User: The target is the DUF2218 domain-containing protein from Acidiphilium acidophilum. How does the starting minibinder sit on it?

Target: MATTSAAKLETASAGRYLGQFCKHFAHRVPVNLAESGNAGIVTFDGGICTLRADDTALALRLDAATTEDAERFQGVIERHLARFAFREAPSLVWQISA

Starting design: QVFNSEKVWKVIRKAVNKVEKAKSQKEIKKVLNQFEKEFKKINPKNYKIVKPLVKELKKLKFSEEAKIKIEDKLIDFAADLEDKYGGFD

Co-folded model of the target and the binder:
Amino acid sequence: MATTSAAKLETASAGRYLGQFCKHFAHRVPVNLAESGNAGIVTFDGGICTLRADDTALALRLDAATTEDAERFQGVIERHLARFAFREAPSLVWQISA
Amino acid sequence: QVFNSEKVWKVIRKAVNKVEKAKSQKEIKKVLNQFEKEFKKINPKNYKIVKPLVKELKKLKFSEEAKIKIEDKLIDFAADLEDKYGGFD
């Protein structure tokens, strides 16, 4: 069952993390990174992660083909942001919809 | 050879924390040399990737912006290795 999930990380460094996330995955999966550096799309096999940054937050949307894929890619996103933003100890709360 | 993610991240976080505290380009170069040596000890198979990375990072002129770039590159390198050997888990 296809699933849409969303999360937000409050941070002053959202643009930095968005750029780092997108550039990290560009070597392995299709990535579209906006020229502004404030928006990106990372296309996993079975899921699409849309990222948006402003001066206060990094907003994430995950569209997954199945609930299993949603859980897997949420874990991927969380683990990578935890590495990139390790000094902030980020904690994402996913809001899930079908 | 089995990838030991925990050992890699320990070496990476040590280097990142030292870069953050560095007060000169000389200190940055010393931190990067130590990182290269420690990484080679725990993961010699990927040393050929680390060596040119360290060489490039040493060229950056000392600044707070350069420290951030170095830290991001070190973390990205470790995340790339983790993804390559362990997938997206």
């Amino acid at each position: 069952m296809a699933t849409t999930s969303a999360a937000k990380l409050e941070t002053a460094s959202a643009g930095r993390y968005l750029g780092q996330f997108c550039k990290h995955f560009a070597h392995r999966v299709p990535v579209n990174l906006a020229e502004s550096g404030n928006a990106g799309i990372v296309t996993f096999d079975g899921g699409i992660c849309t990222l948006r940054a402003d001066d206060t937050a990094l907003a994430l949307r995950l569209d997954a083909a199945t609930t299993e894929d949603a859980e897997r890619f949420q874990g991927v996103i969380e683990r990578h942001l935890a590495r990139f933003a390790f000094r902030e100890a980020p904690s994402l709360v996913w809001q899930i919809s079908a | 050879q089995v990838f030991n993610s925990e050992k890699v991240w320990k070496v990476i976080r040590k280097a990142v924390n030292k870069v953050e505290k560095a007060k000169s380009q000389k200190e940055i170069k010393k931190v990067l040399n130590q990182f290269e040596k420690e990484f080679k000890k725990i993961n010699p198979k990927n040393y050929k990737i680390v060596k040119p990375l360290v060489k490039e990072l040493k060229k950056l002129k000392f600044s707070e912006e350069a420290k951030i770039k170095i830290e991001d590159k070190l973390i990205d390198f470790a995340a790339d290795l983790e993804d390559k050997y362990g997938g997206f888990d």

Advisor: Binder helix 4 runs along the target's Arg16, Gln20, His24, Arg28 and Phe84, while helix 1 meets the target's Arg83, Phe86 and Arg87. Every structure and binding outcome here is computed, not measured. Each step mutates the template, the best binder so far.

User: The first step is R13K+D80E+D83N+F88W. Binder Arg13 sits near target Arg83, both aspartates bond to target His24 and Arg28, and Phe88 rests on target Phe25, Arg28 and Val76. Does this weaken the interaction?

Advisor: Yes, the prediction is much weaker, with no reliable pose. No single mutation can be blamed.

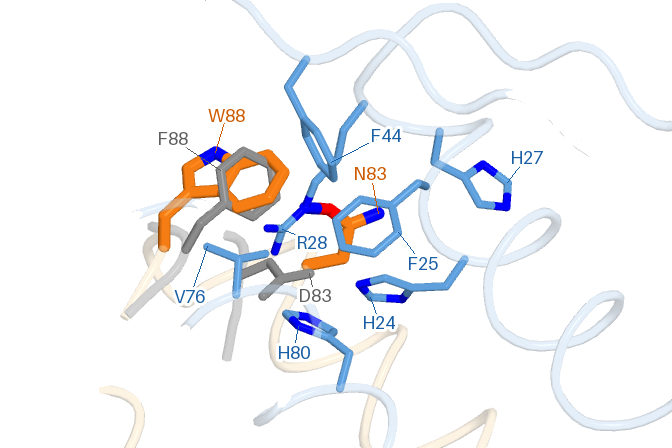
F88W and D83N near target His24, Phe25 and Arg28, with old side chains gray, new ones orange and target residues blue. In every panel, a dashed line is a polar contact in that particular model; the text goes by what most predictions agree on, which may be fewer bonds.

User: Binder Asp80 hydrogen-bonds to target His24 and salt-bridges to Arg28. Briefly: D80N alone and binding?

Advisor: It impairs predicted binding and leaves the pose uncertain. Asparagine keeps the shape but lacks the charge, so the salt bridge probably matters.

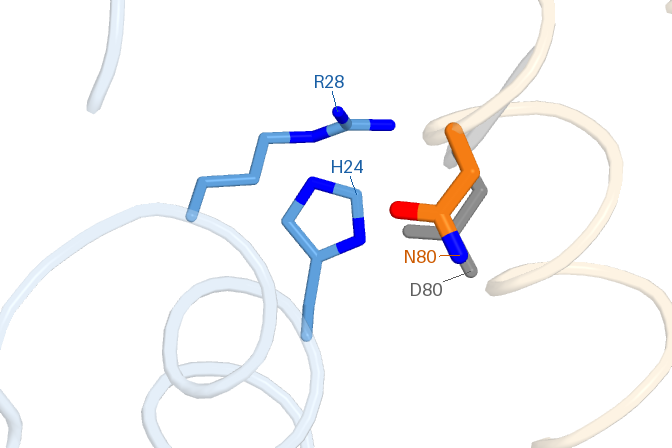
D80N beside target His24 and Arg28.

User: R13M+E71D+D76R+F88Y revisits binder Arg13 and Phe88, and alters Glu71, paired with target Arg87, and Asp76, bonded to target His24. Gain, loss or no change?

Advisor: A large predicted loss, without a dependable pose. Adding arginine opposite an arginine-rich surface may contribute, but is not isolated.

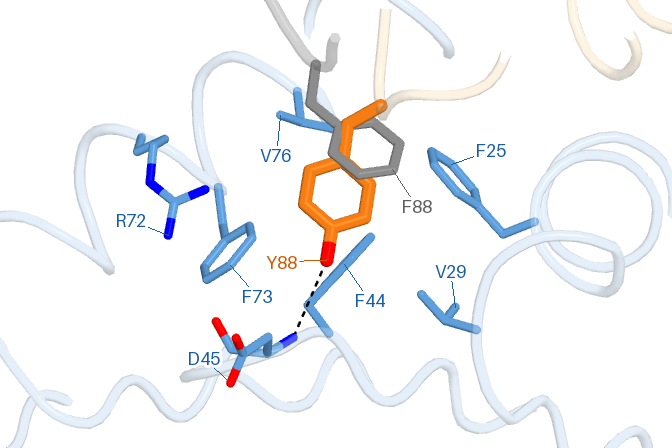
F88Y among target Phe25, Phe44 and Val76.

User: Binder Asn17 grazes target Phe86 and Arg87, while Glu71, Asp80 and Glu82 pair with target Arg87, Arg28 and Arg83. Does N17Q+E71A+D80G+E82Y improve on the template?

Advisor: No, predicted binding declines sharply and no pose is trustworthy. Removing these acids together plausibly costs their salt bridges.

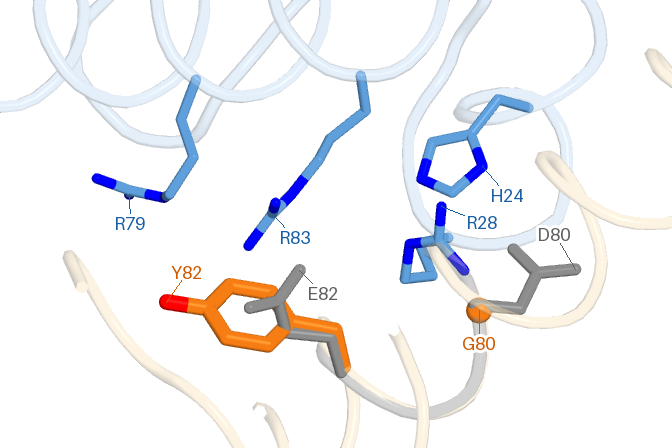
E82Y and D80G overlaid on the earlier pose, near target His24, Arg28, Arg79 and Arg83.

User: Binder Arg13 faces a like charge in target Arg83. How would R13E alone fare?

Advisor: Likely far better, and it becomes the template. Binder Glu13 and Asn17 now pack on target Phe86 and Glu71 gains a salt bridge to target Arg16, though Glu20 stops packing on target Arg87. Relief of repulsion probably helps, since Glu13 forms no salt bridge itself.

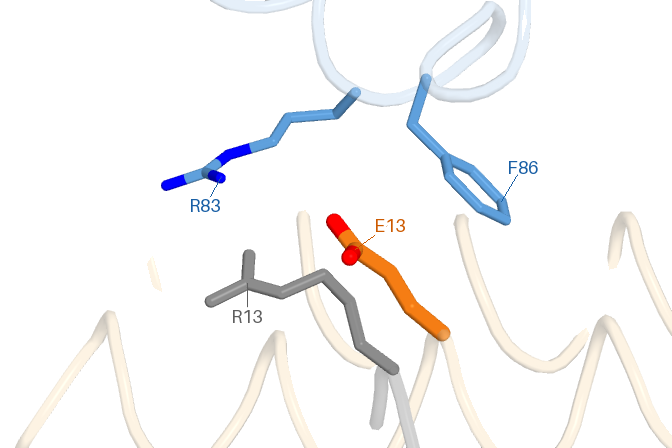
R13E beside target Arg83 and Phe86.

User: Binder Glu13 now lies against target Phe86. True or false: E13G binds less tightly than the template.

Advisor: True, much less tightly in the prediction. Glycine hardly reaches target Phe86, and binder Asn17 loses its packing there too. Avoiding positive charge seems insufficient: side-chain contact and helix stability may also count.

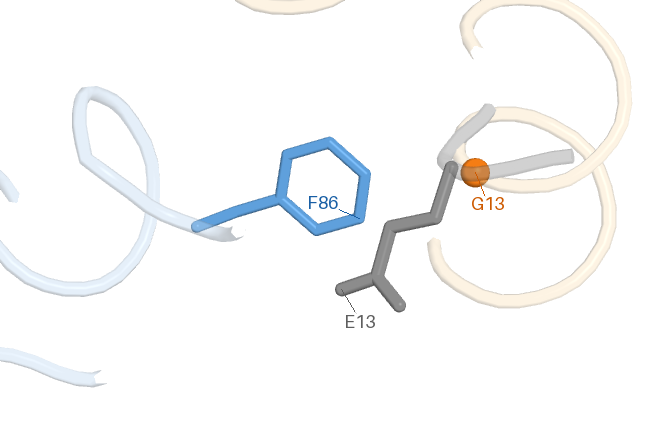
E13G beside target Phe86.

User: Binder Trp9 leans on target Arg83. Glu71 pairs with target Arg16 and Arg87, Asp80 with Arg28, and Glu82 with Arg79 and Arg83. Does W9F+E71D+D80N+E82K weaken the interaction?

Advisor: Yes, it is predicted to weaken greatly, with no settled pose. D80N already hurt alone, and lysine facing target arginines may add repulsion.

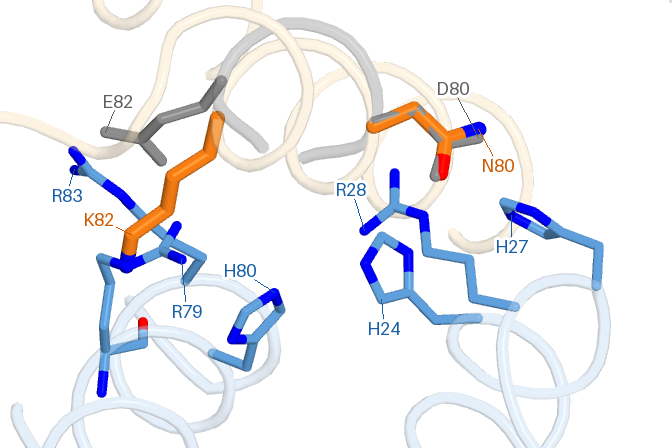
E82K and D80N overlaid on the earlier pose, near target His24, Arg28, Arg79 and Arg83.

User: Binder Asp72 salt-bridges to target Arg16 and touches Gln20. Briefly: D72I and binding?

Advisor: It severely impairs predicted binding. Isoleucine still packs on target Gln20, but the salt bridge goes, as does binder Ile68's contact with target Arg16. The acid likely holds that arginine in place.

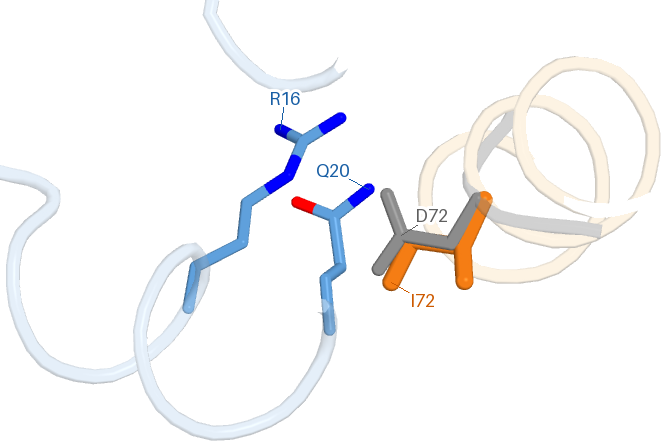
D72I beside target Arg16 and Gln20.

User: Binder Trp9 rests against target Arg83. Gain, loss or no change from W9M?

Advisor: A large computed loss. Methionine keeps that contact, and binder Asp72 and Ile75 gain others, but Asn17, Ile68 and Phe88 lose packing on target Phe86, Arg16 and Arg28. The fit may shift subtly in this template.

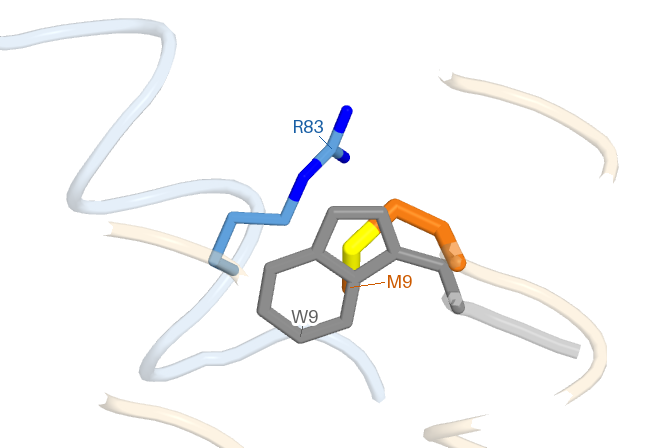
W9M beside target Arg83.

User: Binder Val16 packs on target Phe86, with a backbone hydrogen bond to Arg87. Does V16M improve on the template?

Advisor: No, predicted binding falls steeply. Both contacts survive, but binder Glu71, Ile75 and Asp80 lose links to target Arg16, Phe86 and His24. The longer side chain may nudge helix 4 out of position.

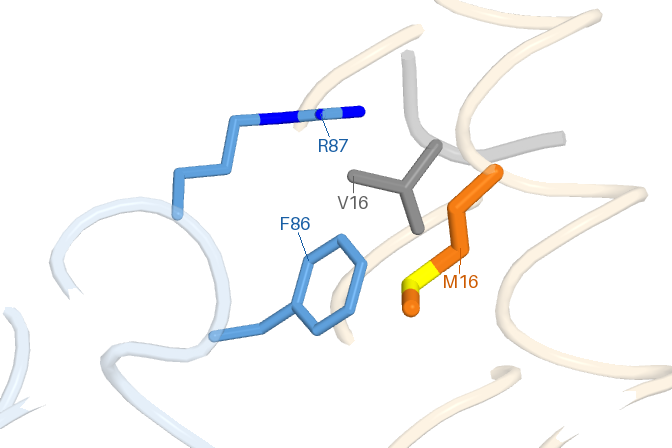
V16M beside target Phe86 and Arg87.

User: Binder Asp83 hydrogen-bonds to target His24 and His80 and salt-bridges to Arg28 and Arg79. How would D83L fare?

Advisor: Likely far worse, and the pose becomes unreliable. Leucine can make none of those polar bonds, which probably explains it.

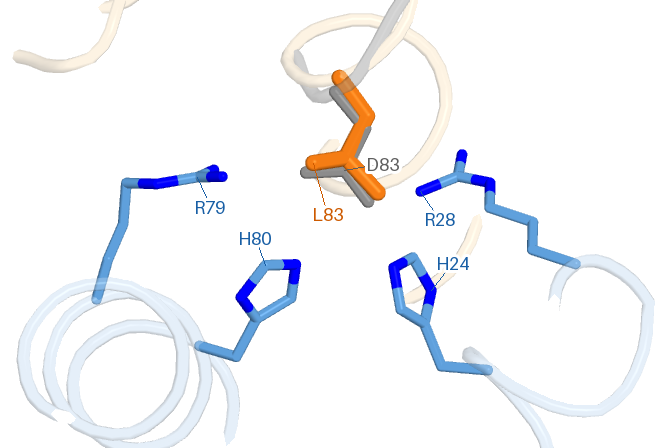
D83L overlaid on the earlier pose, among target His24, Arg28, Arg79 and His80.

User: Binder Phe88, in the tail loop, touches target Phe25, Arg28, Phe44 and Val76. True or false: F88R binds less tightly than the template.

Advisor: False; predicted binding is roughly equal, so the template stays. The arginine packs on target Arg79 despite their like charges, and binder Asp72 adds packing on target Arg16. The tail's aromatic contacts appear dispensable.

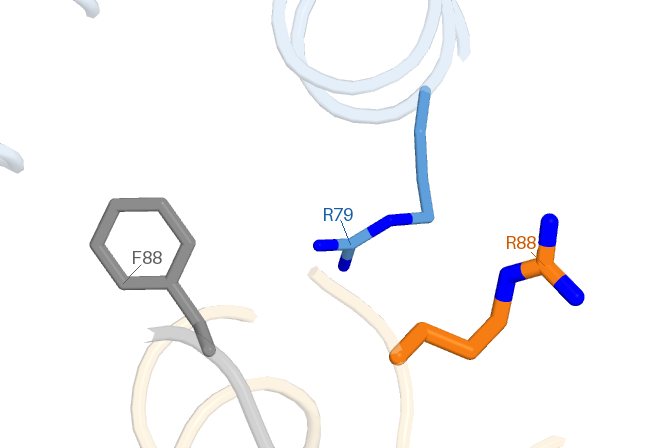
F88R beside target Arg79, with the old binder overlaid on the new pose.

User: Back to binder Asp80, bonded to target His24 and Arg28. Does D80Y weaken the interaction?

Advisor: Yes, greatly in the prediction. Tyrosine only brushes target His24. Binder Glu20 regains packing on target Arg87, while Ile68 loses it on target Arg16. As with asparagine, the missing charge is a likely cause.

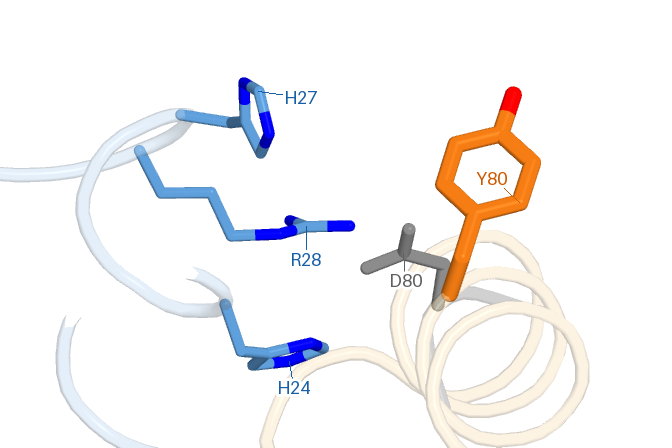
D80Y near target His24, His27 and Arg28.

User: Binder Ile75 nestles against target Phe84 and Phe86. Briefly: I75T and binding?

Advisor: It impairs predicted binding. Threonine hydrogen-bonds to target Gln20 and binder Ala79 now packs on target Phe84, but these apparently cannot replace isoleucine's hydrophobic contact with both rings.

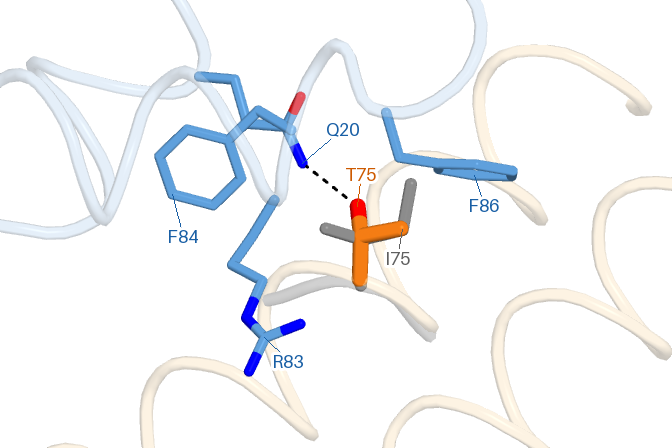
I75T among target Gln20, Phe84 and Phe86.

User: Binder Glu13 touches target Phe86, Ile68 touches Arg16, Asp76 bonds to His24, and Ala79 grazes His24 and Phe84. Gain, loss or no change from E13R+I68V+D76A+A79R?

Advisor: A large predicted loss, with no convincing pose. It undoes the helpful R13E and adds further positive charge, though the individual effects are inseparable.

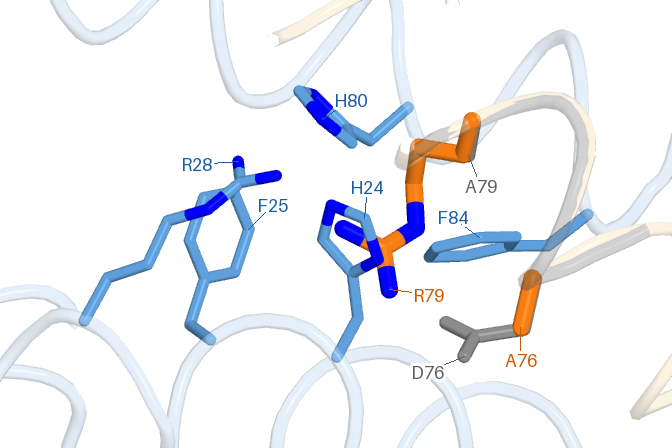
A79R and D76A overlaid on the earlier pose, near target His24, Arg28 and Phe84.

User: Binder Lys73 has no lasting target contact, while Ile75 meets the target's phenylalanines, Asp83 its histidines and arginines, and Phe88 the patch around Phe25. Does K73R+I75L+D83S+F88Y improve on the template?

Advisor: No, predicted binding drops sharply and the pose is unresolved. Losing binder Asp83 is a suspect, given D83L, but the other mutations may contribute.

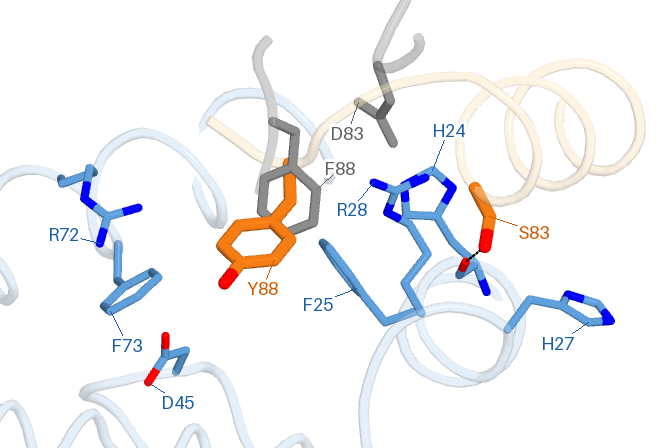
F88Y and D83S near target His24, Phe25 and Arg28.

User: Binder Trp9 packs on target Arg83, Asn17 contacts Phe86 and Arg87, Ala66 has no stable contact, and Ala79 skims His24 and Phe84. How would W9M+N17L+A66G+A79V fare?

Advisor: Likely better, and all of these mutations enter the template. Binder Val79 packs on target His24, Arg83 and Phe84. Leu17 stays on target Phe86 without the hydrogen bond to Arg87, Met9 stays on target Arg83, and Gly66 remains out of contact. Binder Phe88 trades target Phe25 and Arg28 for Arg79, and Asp83 stops packing on target Arg28.

Fuller hydrophobic packing may explain the gain, but no mutation earns individual credit. W9M hurt alone, so its effect is either outweighed or dependent on context.

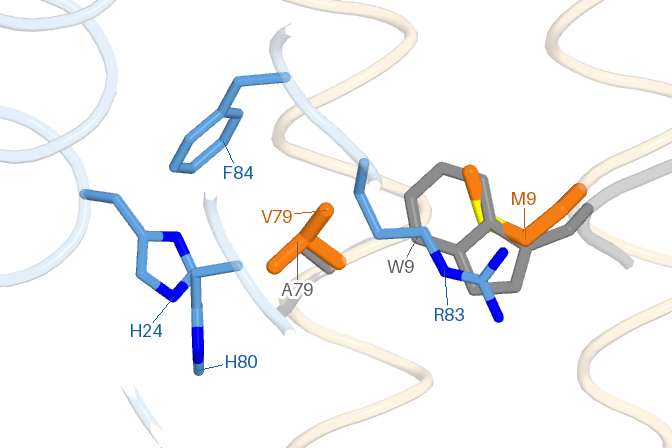
A79V and W9M near target His24, Arg83 and Phe84.

User: Binder Glu82 salt-bridges to target Arg83. True or false: E82L binds less tightly than the template.

Advisor: True, far less tightly as modelled. Leucine packs on target Arg83 but cannot pair with its charge, and salt bridges from binder Glu6 to target Arg83 and binder Asp83 to target Arg79 also vanish. The acid seems to support a wider network.

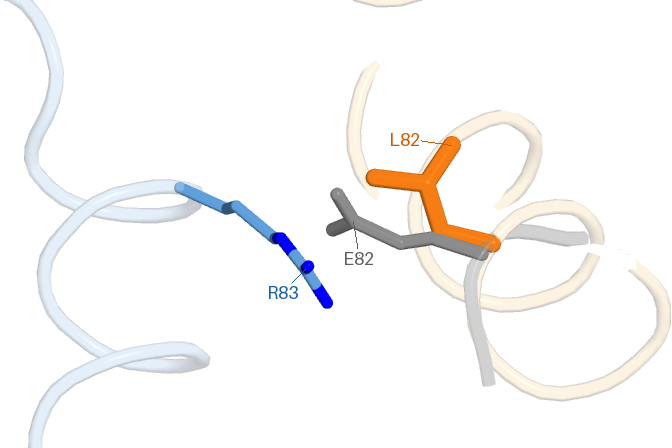
E82L beside target Arg83.

User: Which design is best overall, and what does this target want?

Advisor: The best carries W9M+R13E+N17L+A66G+A79V. It has a confidently modelled interface and is predicted to bind far better than the start.

Final design: QVFNSEKVMKVIEKAVLKVEKAKSQKEIKKVLNQFEKEFKKINPKNYKIVKPLVKELKKLKFSEEGKIKIEDKLIDFAVDLEDKYGGFD

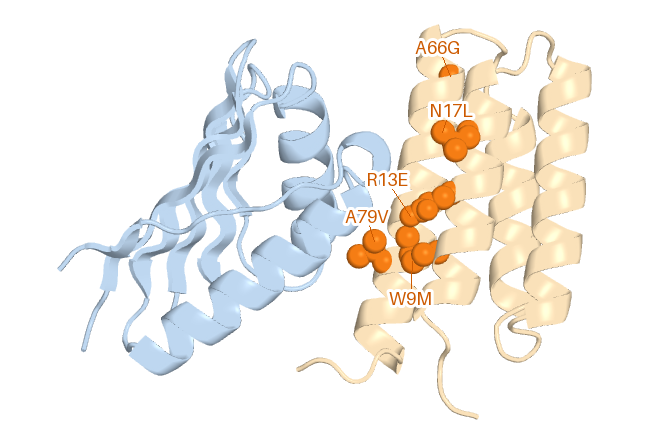
The final complex, target pale blue and binder pale orange, with side chains that differ from the start as orange spheres.

The predictions favor acids around a hydrophobic center. Binder Asp72 pairs with target Arg16, Asp80 and Asp83 with target His24 and Arg28, and Glu82 with target Arg83; every replacement tried alone at these positions lowers predicted binding. Binder Glu71 and Asp76 add polar contacts, though neither is tested alone.

Against the target's Phe84 and Phe86, the predictions favor binder Ile75, a compact Val16, and glutamate over arginine or glycine at 13. Binder Leu17 and Val79 suit this patch too, with support only in combination, while position 88 appears tolerant. They disfavor positive charge near target Arg83, extra length at binder position 16, a polar residue at 75, and trading salt bridges for hydrophobic contact.